# Side-chain replacements in a minibinder against a Hyphomonas BLUF domain protein

The surface that this binder covers on its target, a BLUF domain-containing protein from Hyphomonas, spans several strands, their adjoining loops and a helical stretch near the C-terminus. It combines hydrophobic side chains with small polar residues, accessible backbone groups and a few charges. The binder is a helical miniprotein of 79 residues.

Target sequence, possibly one domain of the full protein: MFRLIYVSTAKFGLAETDLSNILEEATTANAQRGITGALLFNGLNFLQLLEGEQRDVRETYQRIVRDPRHTSVVTILQEDADERVFPDWSMQLKARPSTANPDFGDGTDFSDVTGRGMPEHLSRIFGNFDTLKG

Starting binder sequence: MSEREEHKKRLEELKEKLKNALKNFPYDEEEFEELLEEIEELLKKVPKNDDLARQVRFLYEFTKSMYDDFIEWKYKKNQ

Co-folded model of the target and the binder:
């Protein structure tokens, strides 16, 4: 099992329909490739965890890096892992409301993601992102 | 090369430095502190209304959050 985490900056003017499309595309593609994970959006920036077979995760990440809906992609973590953190999620999007997407997401914190049982080093990365304002 | 293109190139360099700084745990404090200074220096140069400022500011804030958390972990471990 391979795991990758990255952060990025959403394109200026990202619309609510962009978020819906990202989630739909990720869910479909990830299911076909056995990739699971979570995508967090704080109104300005993304954090995403991807887990699955190394080749599949790396190929998916290359497509993500070229996606015009964000820029400034930074790889935060790459590791081998024994178990999935999100075995039941092809992709779950958690978004805070913003002026650009006021009605998308649940409008709260990322506790559904950060509250899952996960290795401490992962929960720290998610928590560090969660402290940032969008 | 325009000044803006120079700033974009610098941003890419700093992103690579962050990736490398995070590669091995425990992190190198001096490397992280130097990185934070370099990012802050770039932020001062980029025009405030430029989209690059948004990207540089995020890089700073995320790097700072990772560093502060690591420092807290390190000193808590030594207690």

Nothing here is measured experimentally; all structures and effects on binding are computed predictions.

At the start, binder helix 1 lays K15, L18, K19 and L22 along target S72, V74, T75 and I76. In binder helix 3, R54 and Q55 meet the region of target T9, A10, T71 and S72, while F58 and F62 share a hydrophobic patch that includes target V7, F129 and L132. Further along, binder S65, M66, D69 and W73 face target R124, N128 and T131.

Each variant is built on the running best, initially the starting design, and compared with it. Target residues are always labelled as such; all others belong to the binder.

## L59K

With L59K in helix 3, predicted affinity falls sharply. L59 only grazes target V74, and the lysine variant cannot be placed reliably on the target, so its contacts are unknown. One possible cause is the cost of putting a charge in a sheltered, nonpolar position. The starting design remains the running best.

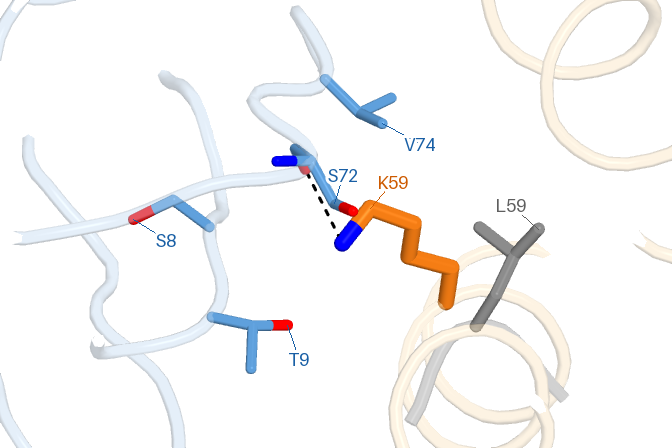
L59K is shown with the old side chain in gray, the new one in orange, and target S8, T9, S72 and V74 in blue. Dashes in these pictures mark polar contacts in a single prediction; the discussion ignores those that don't recur across predictions.

## K19H and F58N

Combining K19H in helix 1 with F58N in helix 3 is predicted to destabilize the complex, and neither is kept. F58 lies against target V7, N45, F129 and L132, whereas N58 hydrogen-bonds to target T9 and the backbone of target S72. H19 gives up the lysine's contact with target T75 and only skims target I76 through E79.

The binder shifts, bringing F25 and Y27 to target R124 while L22 leaves target I76 and R54 loses its hydrogen bond. New polar bonds probably do not repay the loss of aromatic packing, although the two replacements are not tested separately.

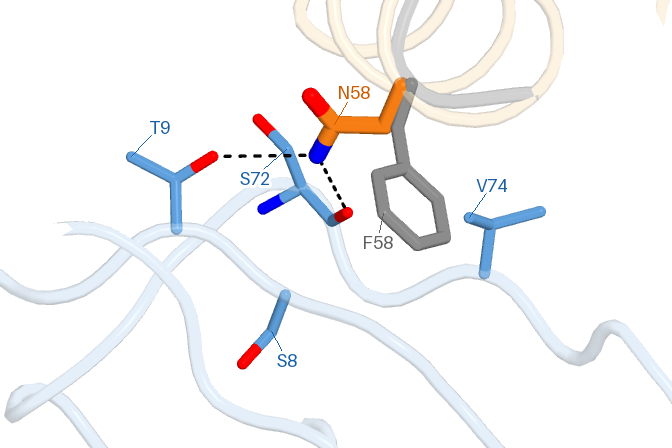
F58N is shown with target S8, T9, S72 and V74, with the old binder laid onto the new pose.

## F62M

Predicted affinity falls with F62M in helix 3, so phenylalanine stays. Its ring contacts target V7, I76, F129 and L132, of which methionine retains only the last. Elsewhere, D51 gains contact with target F12 and D69 stops packing against target N128. Hydrophobicity alone appears insufficient here: a broad ring can bridge side chains that a slim, flexible chain does not cover together.

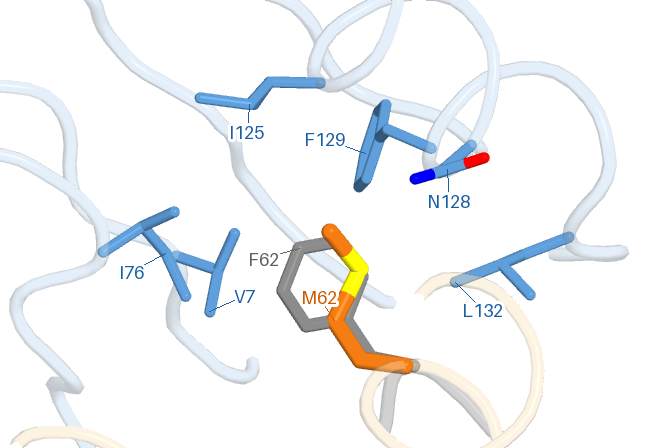
F62M is shown among target V7, I76, I125, N128, F129 and L132.

## K15L

K15L, in helix 1, is predicted to destabilize the complex and is set aside. The lysine rests against target S72 and V74, while leucine merely brushes target S72. K19 and L59 pick up contact with target V74, but the hydrogen bonds from R54 and S65 to the target backbone disappear. The cost may therefore be spread across the interface.

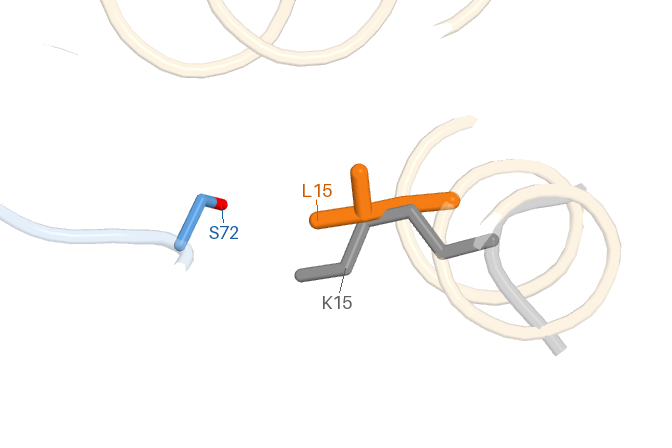
K15L is shown beside target S72, with the old binder superimposed on the new pose.

## R54A

When R54A is introduced into helix 3, predicted affinity falls. Arginine hydrogen-bonds to the backbone of target A10, in a loop, whereas alanine makes no lasting contact with the target. A long hydrogen-bond donor seems useful for reaching this loop, and R54 is retained.

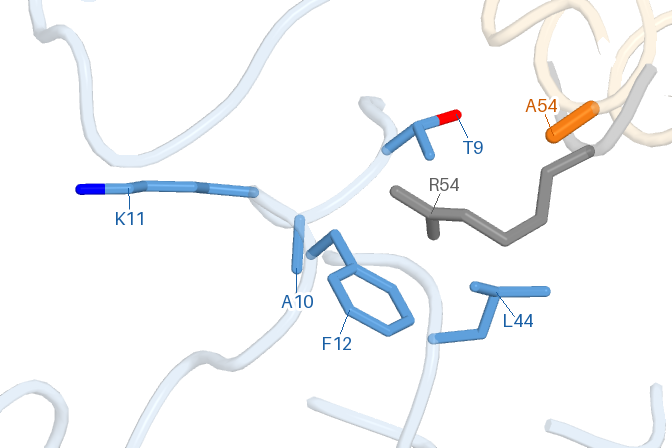
R54A is shown with target T9, A10, K11, F12 and L44.

## L11F and S65A

With L11F in helix 1 and S65A in helix 3, predicted affinity rises. F11 settles against target S72, which leucine scarcely reaches, and Q55 gains a hydrogen bond to the same residue. A65 packs against target N128, giving up the serine's hydrogen bonds to that residue's backbone and to target T131.

The larger ring may fill a gap, and alanine generally favors a helix more than serine does, but neither replacement can be credited alone. Both are carried forward in the new running best.

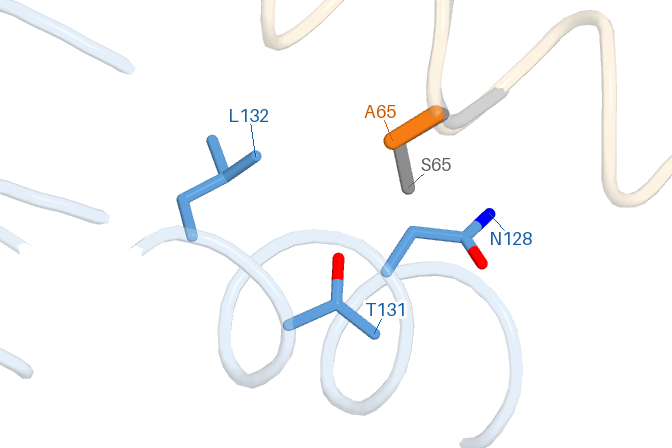
S65A is shown next to target N128, T131 and L132.

## K19E

The charge reversal K19E in helix 1 is predicted to stabilize the complex. Lysine contacts only target T75; glutamate lies against both target V74 and T75 and hydrogen-bonds to the backbone of the latter. A carboxylate can accept a hydrogen bond from a backbone amide, which a lysine side chain cannot, and this plausibly explains the gain. E19 joins the running best.

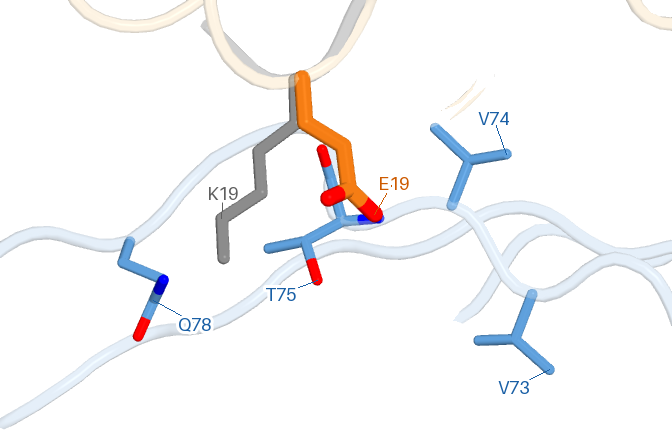
K19E is shown alongside target V73, V74, T75 and Q78.

## K15F

Predicted affinity falls with K15F, which is not carried forward. The ring exchanges the lysine's contact with target S72 for contacts with target V7 and I76, keeping target V74. L18 and E19 both lose target V74, and E19 trades its bond to the backbone of target T75 for bonds to the side chains of target T75 and Q78. The bulky ring may gain its packing at its neighbors' expense.

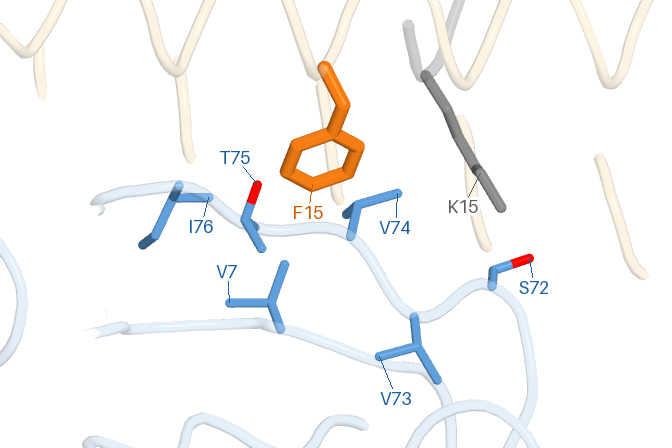
K15F is shown with target V7 and the target segment from S72 to I76.

## E19F and M66T

Together, E19F in helix 1 and M66T in helix 3 are predicted to destabilize the complex, leaving the running best unchanged. F19 still touches target T75 but loses the backbone hydrogen bond and the contact with target V74. The shorter T66 hardly reaches target N128, against which methionine packs. K15 also parts from target S72, and L18 from target V74. Both replaced positions lose interactions, so either could be responsible.

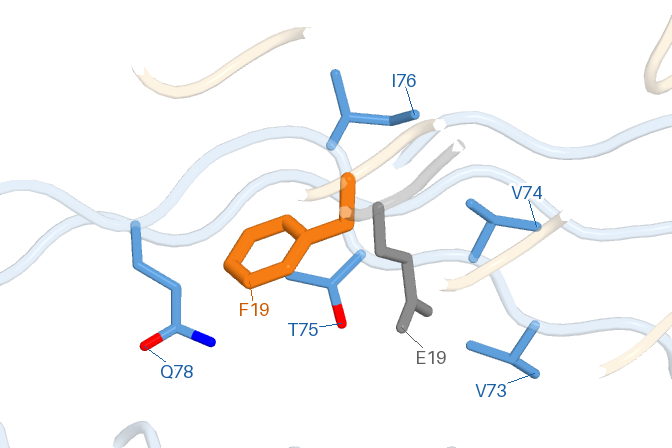
E19F is shown near target V73, V74, T75, I76 and Q78.

## K15D

K15D is predicted to destabilize the complex severely and is dropped. In place of the lysine's packing against target S72 and V74, aspartate makes only glancing contact with target V74 and T75. The binder shifts: F11 moves from target S72 to target V74, which L18 and E19 both leave. A short, strongly hydrated carboxylate is probably a poor substitute for lysine's hydrocarbon stem beside a valine.

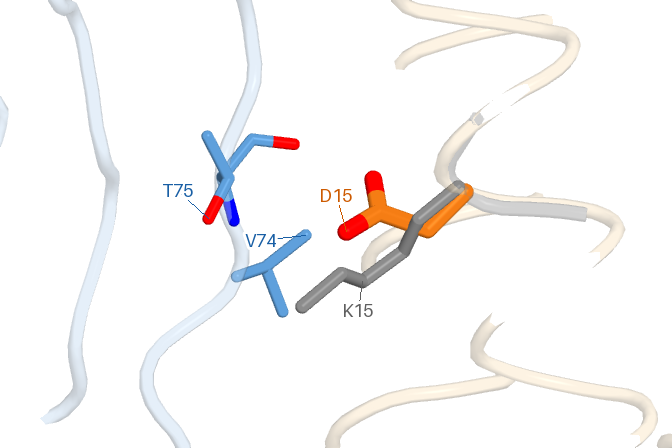
K15D is shown with target V74 and T75, with the old binder overlaid on the new pose.

## Q55Y and L59F

With Q55Y and L59F, both in helix 3, predicted affinity falls. Y55 keeps the glutamine's contacts with target T9 and T71 but loses both its packing and its hydrogen bond with target S72. F59 makes fuller contact with target V74 than leucine does. The lost polar interaction may outweigh that gain, or two rings one helical turn apart may crowd each other. Neither is kept.

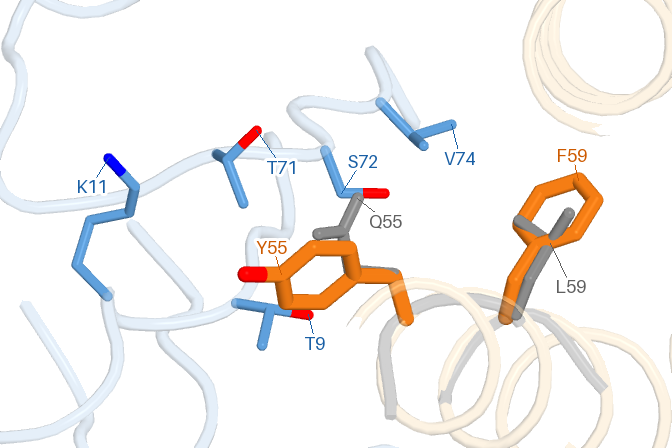
Q55Y and L59F are shown with target T9, K11, T71, S72 and V74.

## M66Y

The helix 3 replacement M66Y is predicted to destabilize the complex, so methionine remains. Tyrosine preserves the contact with target N128 and also reaches target I76 and I125, while K15 gains a hydrogen bond to the backbone of target V73. However, packing is lost between E19 and target T75, L22 and target I76, and Q55 and target T9. The ring may compete with L22 for space and disturb how the binder sits.

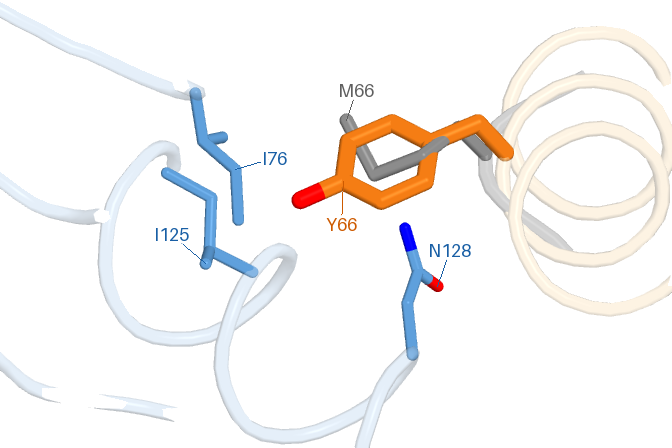
M66Y is shown with target I76, I125 and N128.

## K15A and L59K

Predicted affinity falls steeply when K15A is paired with L59K, and the running best stands. A15 retains only a trace of the lysine's contact with target V74. K59 now packs against target S72 and V74 and hydrogen-bonds to the backbone of target S72, but this may not compensate for partly burying a charge. L59K alone is already very unfavorable in the starting design, so the share due to K15A is unclear.

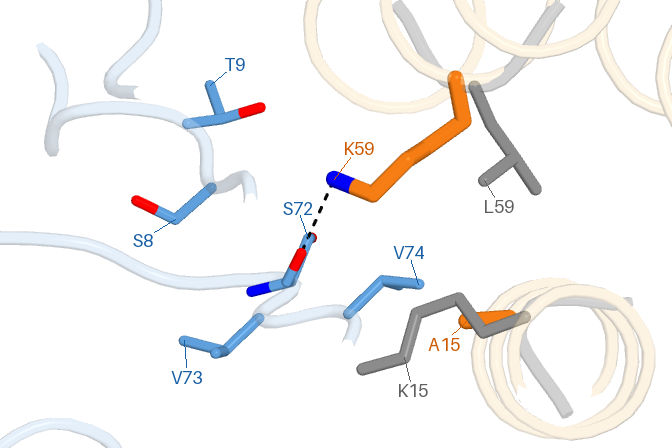
L59K and K15A are shown with target S8, T9, S72, V73 and V74.

## K15L in the presence of F11, E19 and A65

Made on the present running best, K15L is predicted to destabilize the complex greatly and is again discarded. Leucine contacts target S72 and V74, just as lysine does, so the contacts do not explain the result. The direction matches the earlier K15L variant, but the penalty is larger in this background.

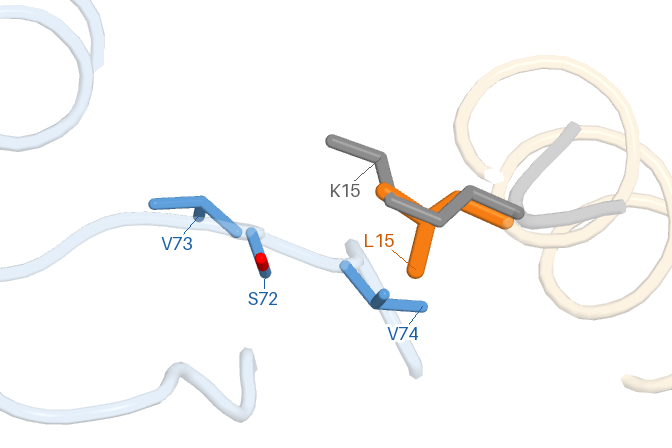
K15L is shown beside target S72, V73 and V74.

## K15I

K15I leaves predicted affinity essentially unchanged, and the running best keeps its lysine. Isoleucine maintains the packing against target S72 and V74, although E19 loses contact with the latter. A positive charge thus appears dispensable at position 15. The contacts do not reveal why isoleucine is tolerated when its isomer leucine is not.

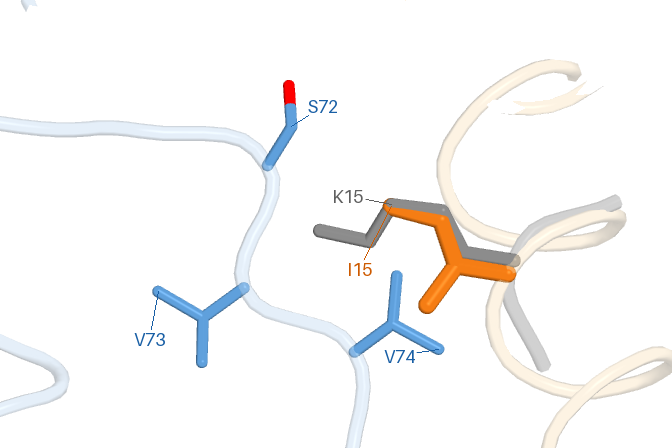
K15I is shown beside target S72, V73 and V74.

## E61R

A large fall in predicted affinity follows E61R in helix 3, which is not adopted. Glutamate makes marginal contact with target L132; arginine forms a hydrogen bond to the backbone of target K133, while L18 loses target V74. These small changes hardly account for so large an effect. Reversing a negative charge near a target lysine may carry an electrostatic cost.

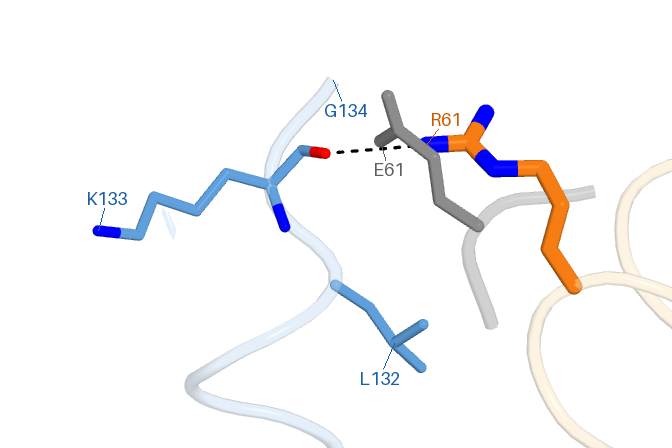
E61R is shown with target L132, K133 and G134.

## F25W and R54E

F25W, in a binder loop, and R54E, in helix 3, are together predicted to destabilize the complex strongly, and both are dropped. F25 has no persistent target contact, and W25 only grazes target R124. E54 loses the arginine's hydrogen bond to the backbone of target A10 and its packing against target F12, leaving a faint contact with target L44. The R54A result makes position 54 the likelier cause, though the tryptophan may contribute.

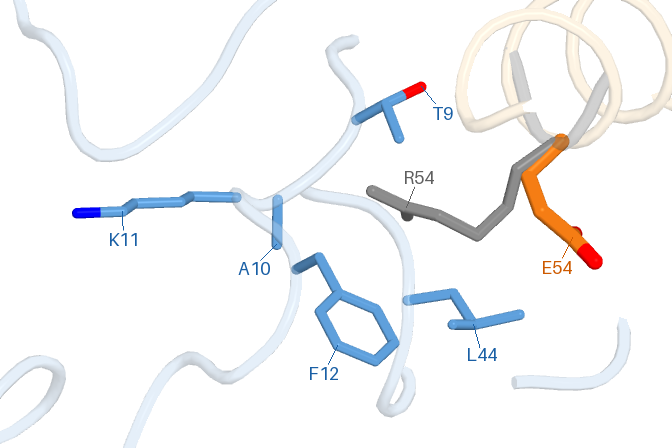
R54E is shown with target T9, A10, K11, F12 and L44.

## L22F and K76R

Predicted affinity rises with L22F in helix 1 and K76R in helix 3, and both are carried forward. F22 keeps the leucine's contact with target I76 using a larger surface. Whereas K76 has no stable target partner, R76 forms a salt bridge with target E120, despite lying near the like charge of target R124. M66 gains target I125, and L18 loses target V74. The salt bridge, the aromatic packing or both may supply the gain.

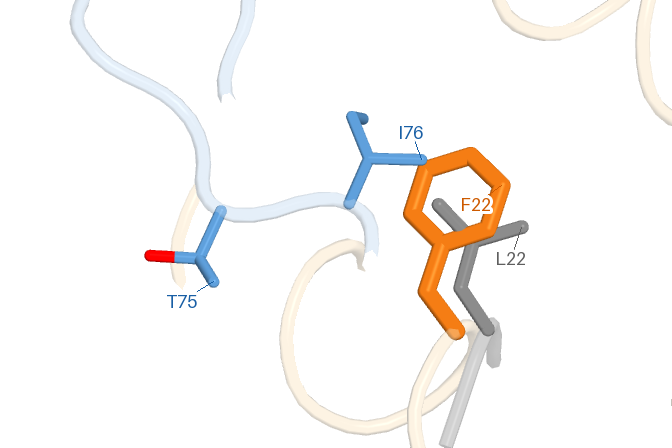
L22F is shown next to target T75 and I76.

## The design with L11F, K19E, L22F, S65A and K76R

This last variant is the overall best. Its predicted affinity is far above that of the starting design, and its interface is modelled with confidence.

Final binder sequence: MSEREEHKKRFEELKEKLENAFKNFPYDEEEFEELLEEIEELLKKVPKNDDLARQVRFLYEFTKAMYDDFIEWKYRKNQ

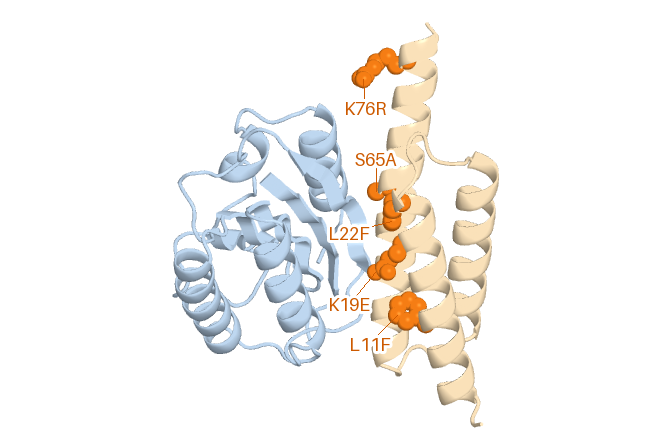
The whole final complex is shown with the target in pale blue, the binder in pale orange, and the side chains that differ from the start as orange spheres.

## What the predictions favor against this target

The predictions favor an aromatic center, with F58 and F62 covering target V7, F129 and L132. Around it they favor well-placed polar groups: a long donor at 54 for the backbone of target A10, an acceptor such as glutamate at 19 for the backbone of target T75, and probably glutamine at 55 for target S72. Position 15 accommodates lysine or isoleucine against target V74.

On the target's helical side, the favored design uses a flexible methionine at 66, places D69 and W73 against target R124, and pairs R76 with target E120. The evidence for F22 with R76, and for F11 with A65, applies only to each pair, while D69 and W73 are supported by contacts alone.

The predictions argue against removing the central rings or R54, and against lysine at 59, arginine at 61, tyrosine at 66, and aspartate, leucine or phenylalanine at 15. Several of these replacements add local contacts yet lower predicted affinity, so a new contact is best weighed against the charge it introduces and the neighboring interactions it displaces.